Q: The target is the putative mRNA interferase YoeB, from bacteria.

Target sequence: MALKAPDGKSTRDAVLAPQCLRDLEYWTRTKPKRARRVFKLVRSTLRDPFDGLGKPEPLRGEFAGSWSRRIDGEHRLIYRVTATRVYFLSARDHY

Starting antibody Fv, numbered sequentially along each chain: VH: EVKLVESGGGLVQPGGSLTLSCATSGFTISDYAMYWVRQTPEKRLEWVAYISGRYSSKYYSDAVKGRFTISRDNAKNTLFLQMSRLKSEDTAVYYCARATDDGFEYWGQGTSVTVSS VL: DVVMTQTPLSLPVSLGDQASISCRSSQSFLNELVGNLLHWYLQKPGQSPKLLIYKVSNRFSGVPDRFSGSGSGTDFTLKISRVEAEDLGVYFCSQQLGIPFVTFGGGTKLEIK

Co-folded model of the target and the binder:
């Protein structure tokens, strides 16, 4: 009998939305330390999407269902969590 | 065959405590996200608490945050909800449910909690 | 604060009738990458809820093809083409906003006239 876990795996894949990929490319060109910070946040998010680096907070209102982590005082990593994936939506100014 | 069976409900006074259990079989509990979902006397459904699979990430609805604790025992394939400082508005039937992005595919039969003086 | 509104609250039918139940979300959660995690459940008398339709229009295993779901954005509909006695109970829609957040509609009771 197959023992493969169905939907709802304990480990989530990372998915980069096009905007998030563009933001990371921008940081690698302009502020490499900031780009490295974003990757640390991504790793922390995949380990625990609700706790860890950057003060994860659920967003409200128009962005309800998404989460935010602080890259620094101005910039946020925005993501949405599903059972099998974390979708990283943006990594630069979220207004 | 996937089965979930809740137990531990009962009548309790305001301020009291209860621990609910959800015995599971037919799957490895640590491979799946699990929820406690409650149904009020008015028949409204509300999520209560969440625990992820292997990393045991936990989160709580605002109504219960700070008062309830979700946990599991992987060796016994059992999910728990420790409830404290119970209020009349916590009166409900409590279900455990296995969750995927396709929704709550499997639910237990529920266990009734009544908070009344 | 996201609200899922179901109408009607009670739907009396004769067996064999078509039934239509509406679920409206106060805002859209449709996402091109994720899709829309809008699900329907049936709670038969004395039972726990059971998954009926997932992701707007997909029937769960064992669900008869007389059940269909449709909609997009904020407006969703569950249809039963020919109501049978086993279809009676309370129908709930549910919107997953993003884990762990789930909001349920208030329910629609399908009952015999």
């Amino acid at each position: 009998m197959a023992l493969k876990a169905p939907d709802g795996k304990s480990t989530r894949d990372a998915v980069l939305a096009p905007q998030c990929l563009r933001d990371l490319e921008y940081w690698t060109r302009t502020k490499p330390k900031r780009a490295r910070r974003v990757f640390k946040l991504v790793r922390s998010t995949l380990r625990d999407p609700f706790d860890g680096l950057g003060k994860p907070e659920p967003l409200r209102g128009e962005f309800a269902g998404s989460w935010s982590r602080r890259i620094d005082g101005e910039h946020r990593l925005i993501y949405r969590v599903t059972a099998t994936r974390v979708y990283f939506l943006s990594a630069r100014d979220h207004y | 065959e996937v089965k979930l069976v809740e137990s531990g409900g009962g009548l309790v006074q305001p301020g009291g405590s209860l621990t609910l259990s959800c015995a599971t079989s037919g799957f490895t509990i640590s491979d799946y996200a699990m929820y406690w979902v409650r149904q009020t006397p008015e028949k409204r459904l509300e999520w209560v608490a969440y625990i992820s699979g292997r990393y045991s990430s936990k989160y709580y609805s605002d109504a219960v945050k700070g008062r309830f604790t979700i946990s599991r025992d992987n060796a016994k394939n059992t999910l728990f909800l420790q409830m404290s400082r119970l209020k009349s508005e916590d009166t409900a039937v409590y279900y455990c449910a296995r969750a995927t992005d396709d929704g709550f595919e499997y639910w237990g039969q529920g266990t009734s909690v009544t908070v009344s003086s | 604060d996201v609200v899922m509104t179901q109408t009607p609250l009670s739907l009396p039918v004769s067996l064999g009738d078509q039934a239509s139940i509406s679920c409206r979300s106060s805002q859209s959660f449709l996402n091109e990458l994720v899709g829309n995690l809008l699900h329907w459940y049936l709670q038969k008398p004395g039972q726990s809820p059971k998954l009926l339709i997932y992701k707007v229009s997909n029937r769960f295993s064992g669900v008869p093809d007389r059940f269909s779901g449709s909609g997009s954005g904020t407006d969703f509909t569950l249809k039963i083409s020919r109501v049978e006695a086993e279809d009676l109970g309370v129908y709930f829609c549910s919107q997953q906003l993003g884990i762990p957040f789930v909001t349920f509609g208030g329910g629609t009771k399908l009952e015999i006239k």

A: Every structure and effect on binding here is computed, a judgement from the predicted interface and not a measurement.

Q: What does heavy-chain A33Y+R54G with light-chain L30V+I99G do?

A: The modelled interaction gets much weaker, with no reliable pose. Heavy-chain Ala33 and light-chain Leu30 start without steady contacts, but heavy-chain Arg54 hydrogen-bonds to target Ser10, and light-chain Ile99 lies against target Val81, Thr82 and Ala83. Glycine removes both side chains and may loosen their loops, though no single mutation can be blamed.

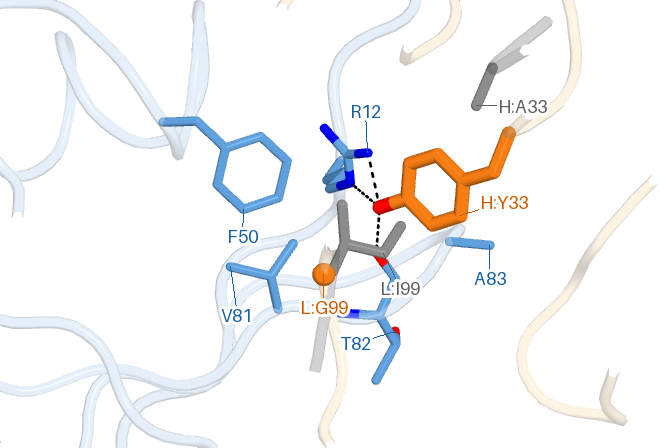
Light-chain I99G and heavy-chain A33Y near target Arg12, Phe50 and Val81 to Ala83, with old side chains gray, new ones orange and target residues blue. The close-ups each come from a single predicted structure, whose polar contacts are dashed; the text counts only contacts that most of the models share.

Q: And heavy-chain S57V+D101G?

A: This also greatly weakens the modelled interaction and leaves the pose uncertain. In the baseline, heavy-chain Ser57 hydrogen-bonds to target Asp48, and Asp101 in CDR-H3 to target Thr82 and the Ala83 backbone. Neither new side chain can form such bonds, which may explain the loss.

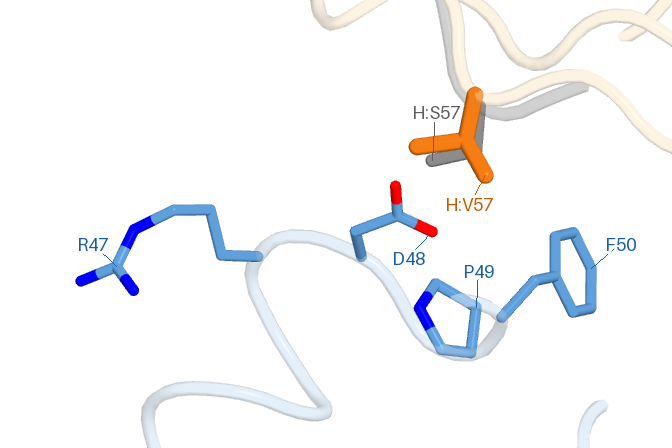
Heavy-chain S57V, laid onto the earlier pose, near target Arg47 to Phe50.

Q: What about heavy-chain Y32F+Y55F+S57G with light-chain L97D?

A: The modelled interaction is far weaker, and no dependable pose emerges. Three heavy-chain hydroxyls go: from Tyr32 beside target Pro6, Tyr55 at the interface's edge, and Ser57 at target Asp48. Light-chain Leu97 bonds to target Arg80 through its backbone, which aspartate could also do, so the cause is unclear.

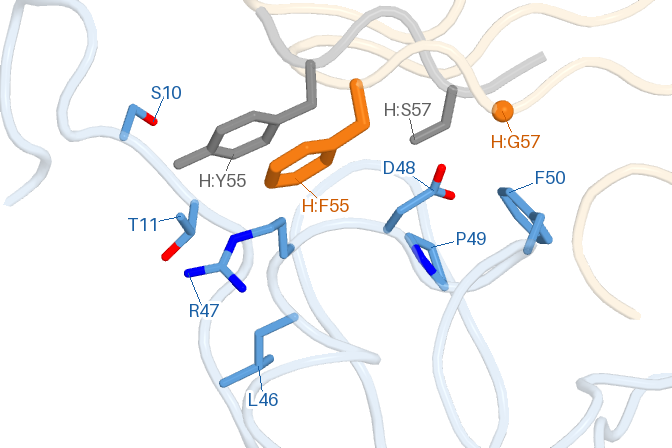
Heavy-chain Y55F+S57G near target Ser10, Thr11 and Leu46 to Phe50.

Q: How does heavy-chain A33V fare alone?

A: It makes the modelled interaction much stronger and becomes the baseline. Where alanine has no steady contact, this CDR-H1 valine reaches target Ala83, probably filling a small hydrophobic gap. Heavy-chain Asp101 adds hydrogen bonds to target Thr84, and heavy-chain Tyr55 settles against target Arg47, although heavy-chain Ser57 leaves target Phe50.

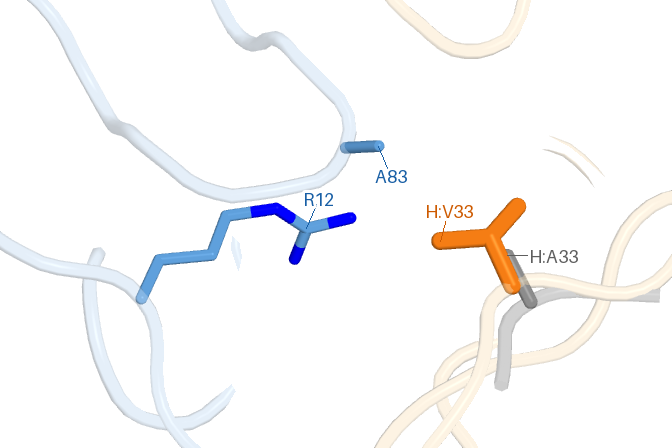
Heavy-chain A33V near target Arg12 and Ala83.

Q: What comes of heavy-chain T100R with light-chain L97R?

A: The modelled interaction weakens, so the baseline stays. Heavy-chain position 100 only grazes target Ala83, with arginine also brushing Thr84, while light-chain position 97 stays loosely beside target Gly65 and Arg80. These contacts explain little, though added positive charge near target Arg80 may be unfavorable.

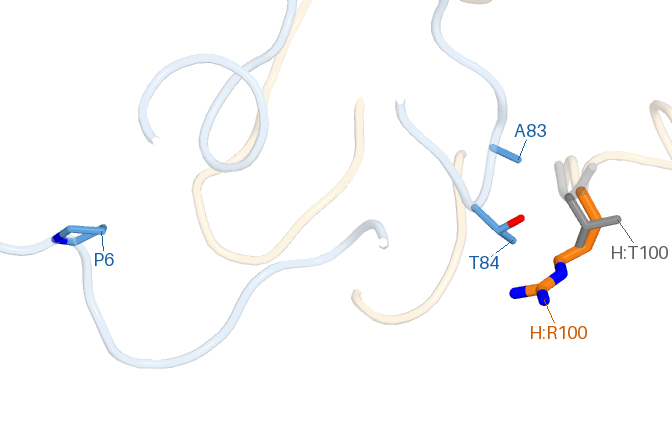
Heavy-chain T100R near target Pro6, Ala83 and Thr84.

Q: And heavy-chain Y32F+D101Y+E105Y with light-chain V34P?

A: A much weaker modelled interaction results, without a trustworthy pose. Heavy-chain Tyr32 and Glu105 have no steady contacts in this baseline, but Asp101 hydrogen-bonds along target Thr82 to Thr84 and forms a salt bridge with target Arg85. A bulky, neutral tyrosine is unlikely to reproduce that. Proline may also distort CDR-L1, where Val34 rests on target Arg80 and Tyr87.

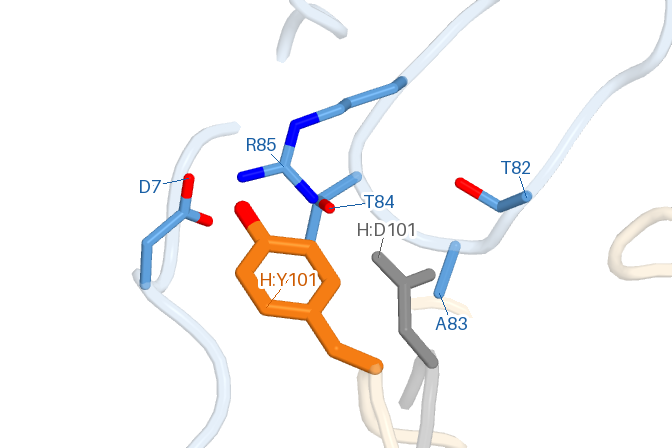
Heavy-chain D101Y, laid onto the earlier pose, near target Asp7 and Thr82 to Arg85.

Q: What happens with heavy-chain S57G and light-chain L37Y+F60R+G98S?

A: The modelled interaction gets far weaker. Heavy-chain Gly57 loses the hydrogen bond to target Asp48. Yet light-chain Tyr37 presses more closely on target Thr82, light-chain Ser98 bonds to the backbones of target Gly65 and Val81, and light-chain position 60 stays clear. Adding or removing glycine might strain the loops, but the contacts alone don't explain such a drop.

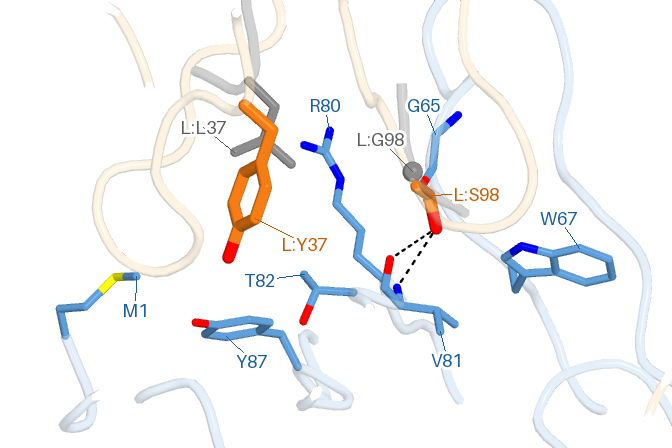
Light-chain G98S+L37Y near target Gly65, Trp67, Arg80, Val81, Thr82 and Tyr87.

Q: How about light-chain L97G+I99L?

A: The pair strengthens the modelled interaction and joins the baseline. In CDR-L3, Leu99 keeps the backbone hydrogen bond to target Val81 and the packing on Val81 and Thr82, while giving up target Phe50. Position 97 only skims the target either way, and light-chain Phe29 gains contact with target Gly65. The loops may fit more comfortably, but neither mutation can take sole credit.

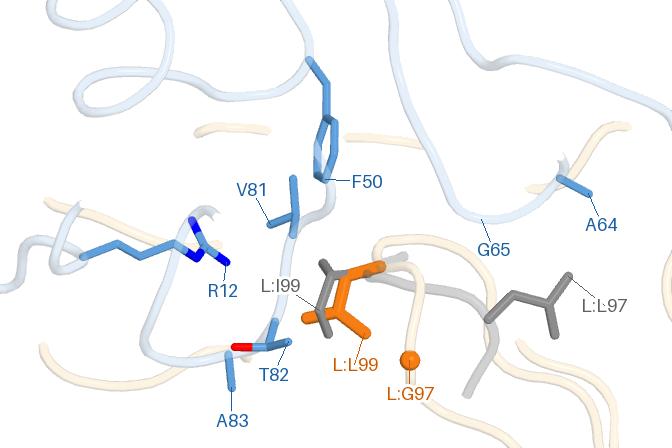
Light-chain I99L+L97G near target Phe50, Ala64, Gly65 and Val81 to Ala83.

Q: What of heavy-chain R54P+S56A+A99L with light-chain V34I?

A: The modelled interaction grows stronger, and all four are carried forward. Light-chain Ile34 keeps valine's contacts with target Arg80 and Tyr87, perhaps filling that space better. In the heavy chain, Pro54 largely withdraws from target Lys9, removing a positive charge beside it. Ala56 stays clear, Leu99 still just brushes target Ala83, and Asp101 gains packing there. Which change matters is unresolved.

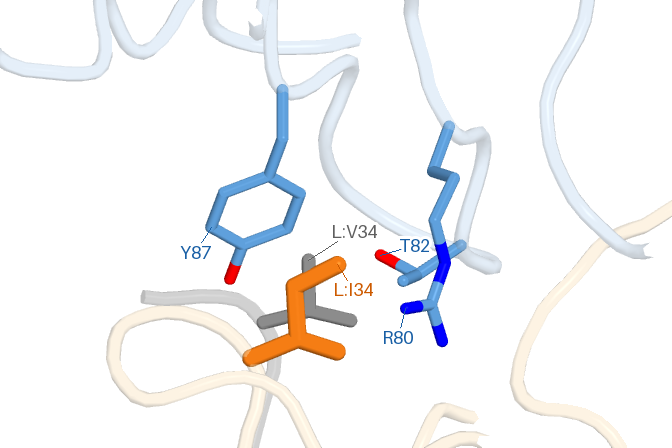
Light-chain V34I near target Arg80, Thr82 and Tyr87.

Q: And heavy-chain S57T+K58T with light-chain L30G+N31H?

A: The modelled interaction is about the same, so none is kept. Heavy-chain Thr57 trades the hydrogen bond to target Asp48 for packing on target Phe50, suggesting that this bond is not essential. Light-chain His31 gains target Leu89, while light-chain Phe29 loses target Ala64. Heavy-chain position 58 and light-chain position 30 make little or no contact.

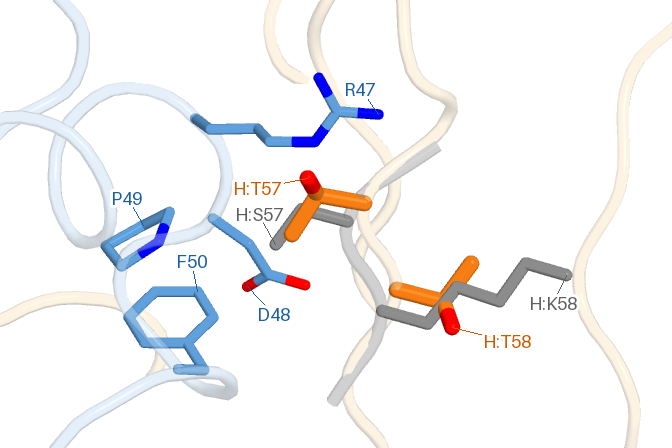
Heavy-chain S57T+K58T near target Arg47 to Phe50.

Q: What does heavy-chain P54Y do?

A: It leaves the modelled interaction essentially unchanged, and proline stays. Tyrosine lies against target Thr11, which proline only grazes, and nearby heavy-chain residues add contacts. However, heavy-chain Ser57 loses its bond to target Asp48 and Asp101 its packing on target Ala83, so gains and losses may cancel.

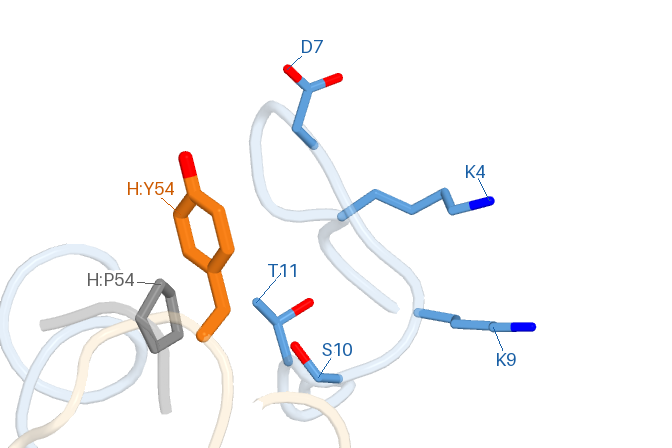
Heavy-chain P54Y near target Lys4, Asp7 and Lys9 to Thr11.

Q: How does light-chain F29D+L30V+L33I+G97V fare?

A: There is no clear change in the modelled interaction, and the baseline holds. Asp29 swaps phenylalanine's packing on target Ala64 and Gly65, and its backbone bond to target Arg80, for a salt bridge with that arginine, apparently an even trade. Ile33 still covers target Ala17 and Tyr87, Val30 has no steady contact, and Val97 keeps its backbone bond to Arg80.

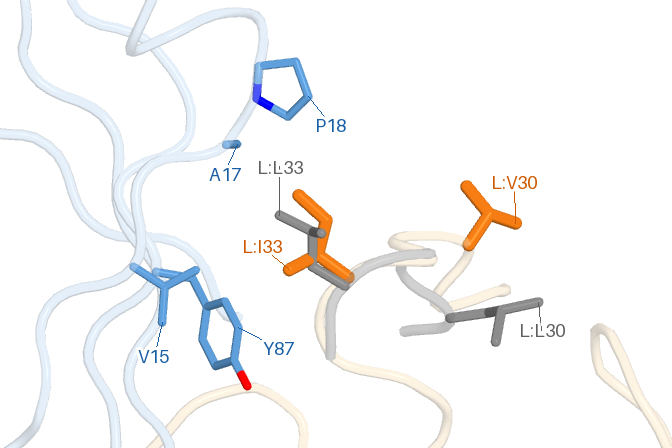
Light-chain L33I+L30V near target Val15, Ala17, Pro18 and Tyr87.

Q: And heavy-chain D101M with light-chain L30Q+N31W+P100S?

A: The modelled interaction becomes much weaker, with no convincing pose. Methionine cannot replace heavy-chain Asp101's hydrogen bonds to target Thr82 through Thr84, and serine removes the ring that light-chain Pro100 sets against target Phe50 and Trp67. Either could matter, as could the bulky tryptophan where light-chain positions 30 and 31 skirt target Arg80.

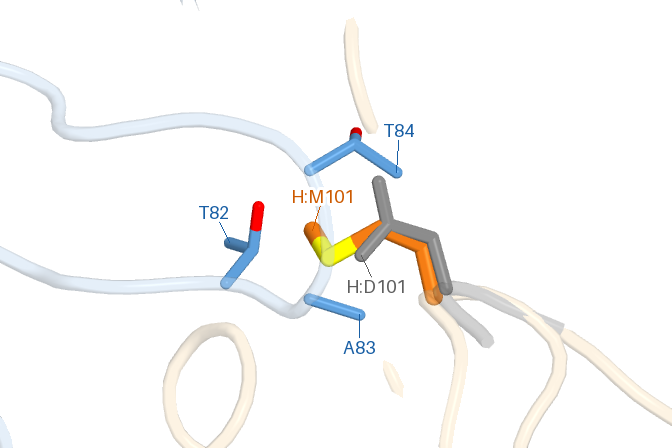
Heavy-chain D101M, laid onto the earlier pose, near target Thr82, Ala83 and Thr84.

Q: What about light-chain G97Y?

A: The modelled interaction holds steady, so glycine remains. Tyrosine adds packing on target Gly65 and keeps the backbone hydrogen bond to target Arg80. That bond needs no particular side chain, which may be why glycine, valine and tyrosine all fit.

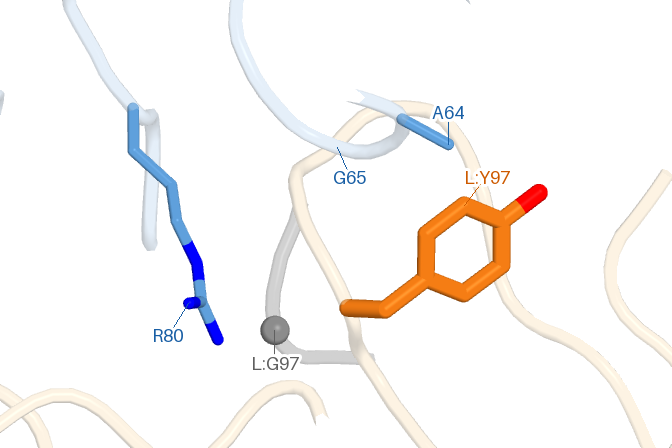
Light-chain G97Y near target Ala64, Gly65 and Arg80.

Q: And light-chain P100A?

A: This makes the modelled interaction much weaker, and it is not kept. Proline nestles against target Phe50 and Trp67, whereas alanine hardly reaches Trp67. The pose shifts: heavy-chain Val33 moves from target Ala83 to Phe50, and heavy-chain Tyr50 loses target Arg12 and Phe50. Proline probably both fills this aromatic patch and holds CDR-L3 in shape.

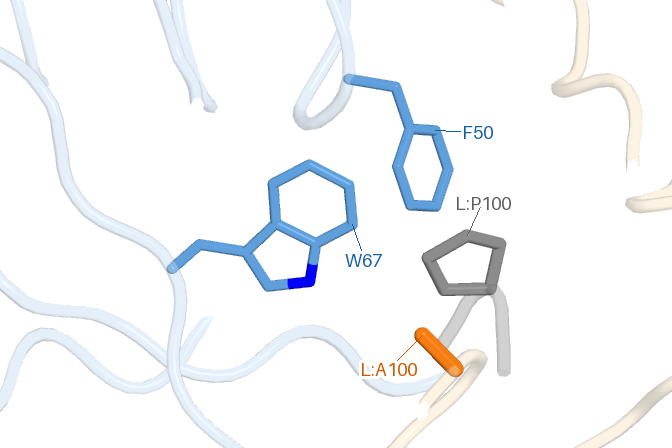
Light-chain P100A near target Phe50 and Trp67.

Q: Which design comes out best?

A: The one with heavy-chain A33V+R54P+S56A+A99L and light-chain V34I+L97G+I99L. Its interface is confidently predicted, and its modelled interaction is much stronger than at the start.

Final sequence: VH: EVKLVESGGGLVQPGGSLTLSCATSGFTISDYVMYWVRQTPEKRLEWVAYISGPYASKYYSDAVKGRFTISRDNAKNTLFLQMSRLKSEDTAVYYCARLTDDGFEYWGQGTSVTVSS VL: DVVMTQTPLSLPVSLGDQASISCRSSQSFLNELIGNLLHWYLQKPGQSPKLLIYKVSNRFSGVPDRFSGSGSGTDFTLKISRVEAEDLGVYFCSQQGGLPFVTFGGGTKLEIK

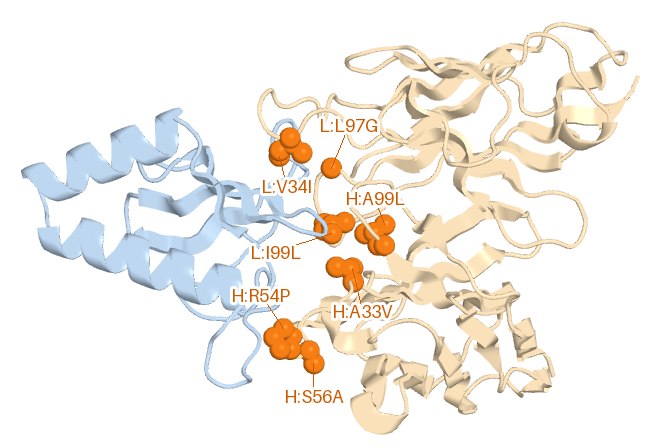
The whole final complex, with the target pale blue, the binder pale orange and side chains that differ from the start as orange spheres.

Q: What does this target want from a binder?

A: The predictions favor a small hydrophobic side chain, valine, at heavy-chain 33 against target Ala83, and proline at light-chain 100 against target Phe50 and Trp67. Single mutations support both. Heavy-chain Tyr50 and Tyr59 and light-chain Phe101 add aromatic packing around that same patch.

Mutants with several changes suggest keeping heavy-chain Asp101 for hydrogen bonds to target Thr82 through Thr84. They also favor leucine or isoleucine at light-chain 99, along target Val81, and branched hydrophobic residues at light-chain 33 and 34, over target Tyr87.

Heavy-chain 54 and light-chain 97 are more forgiving, but extra bulk there brings no predicted gain. The predictions argue against shrinking light-chain Pro100 and, less directly, against replacing heavy-chain Asp101, putting glycine at heavy-chain 57 or light-chain 99, and adding positive charge near target Arg80.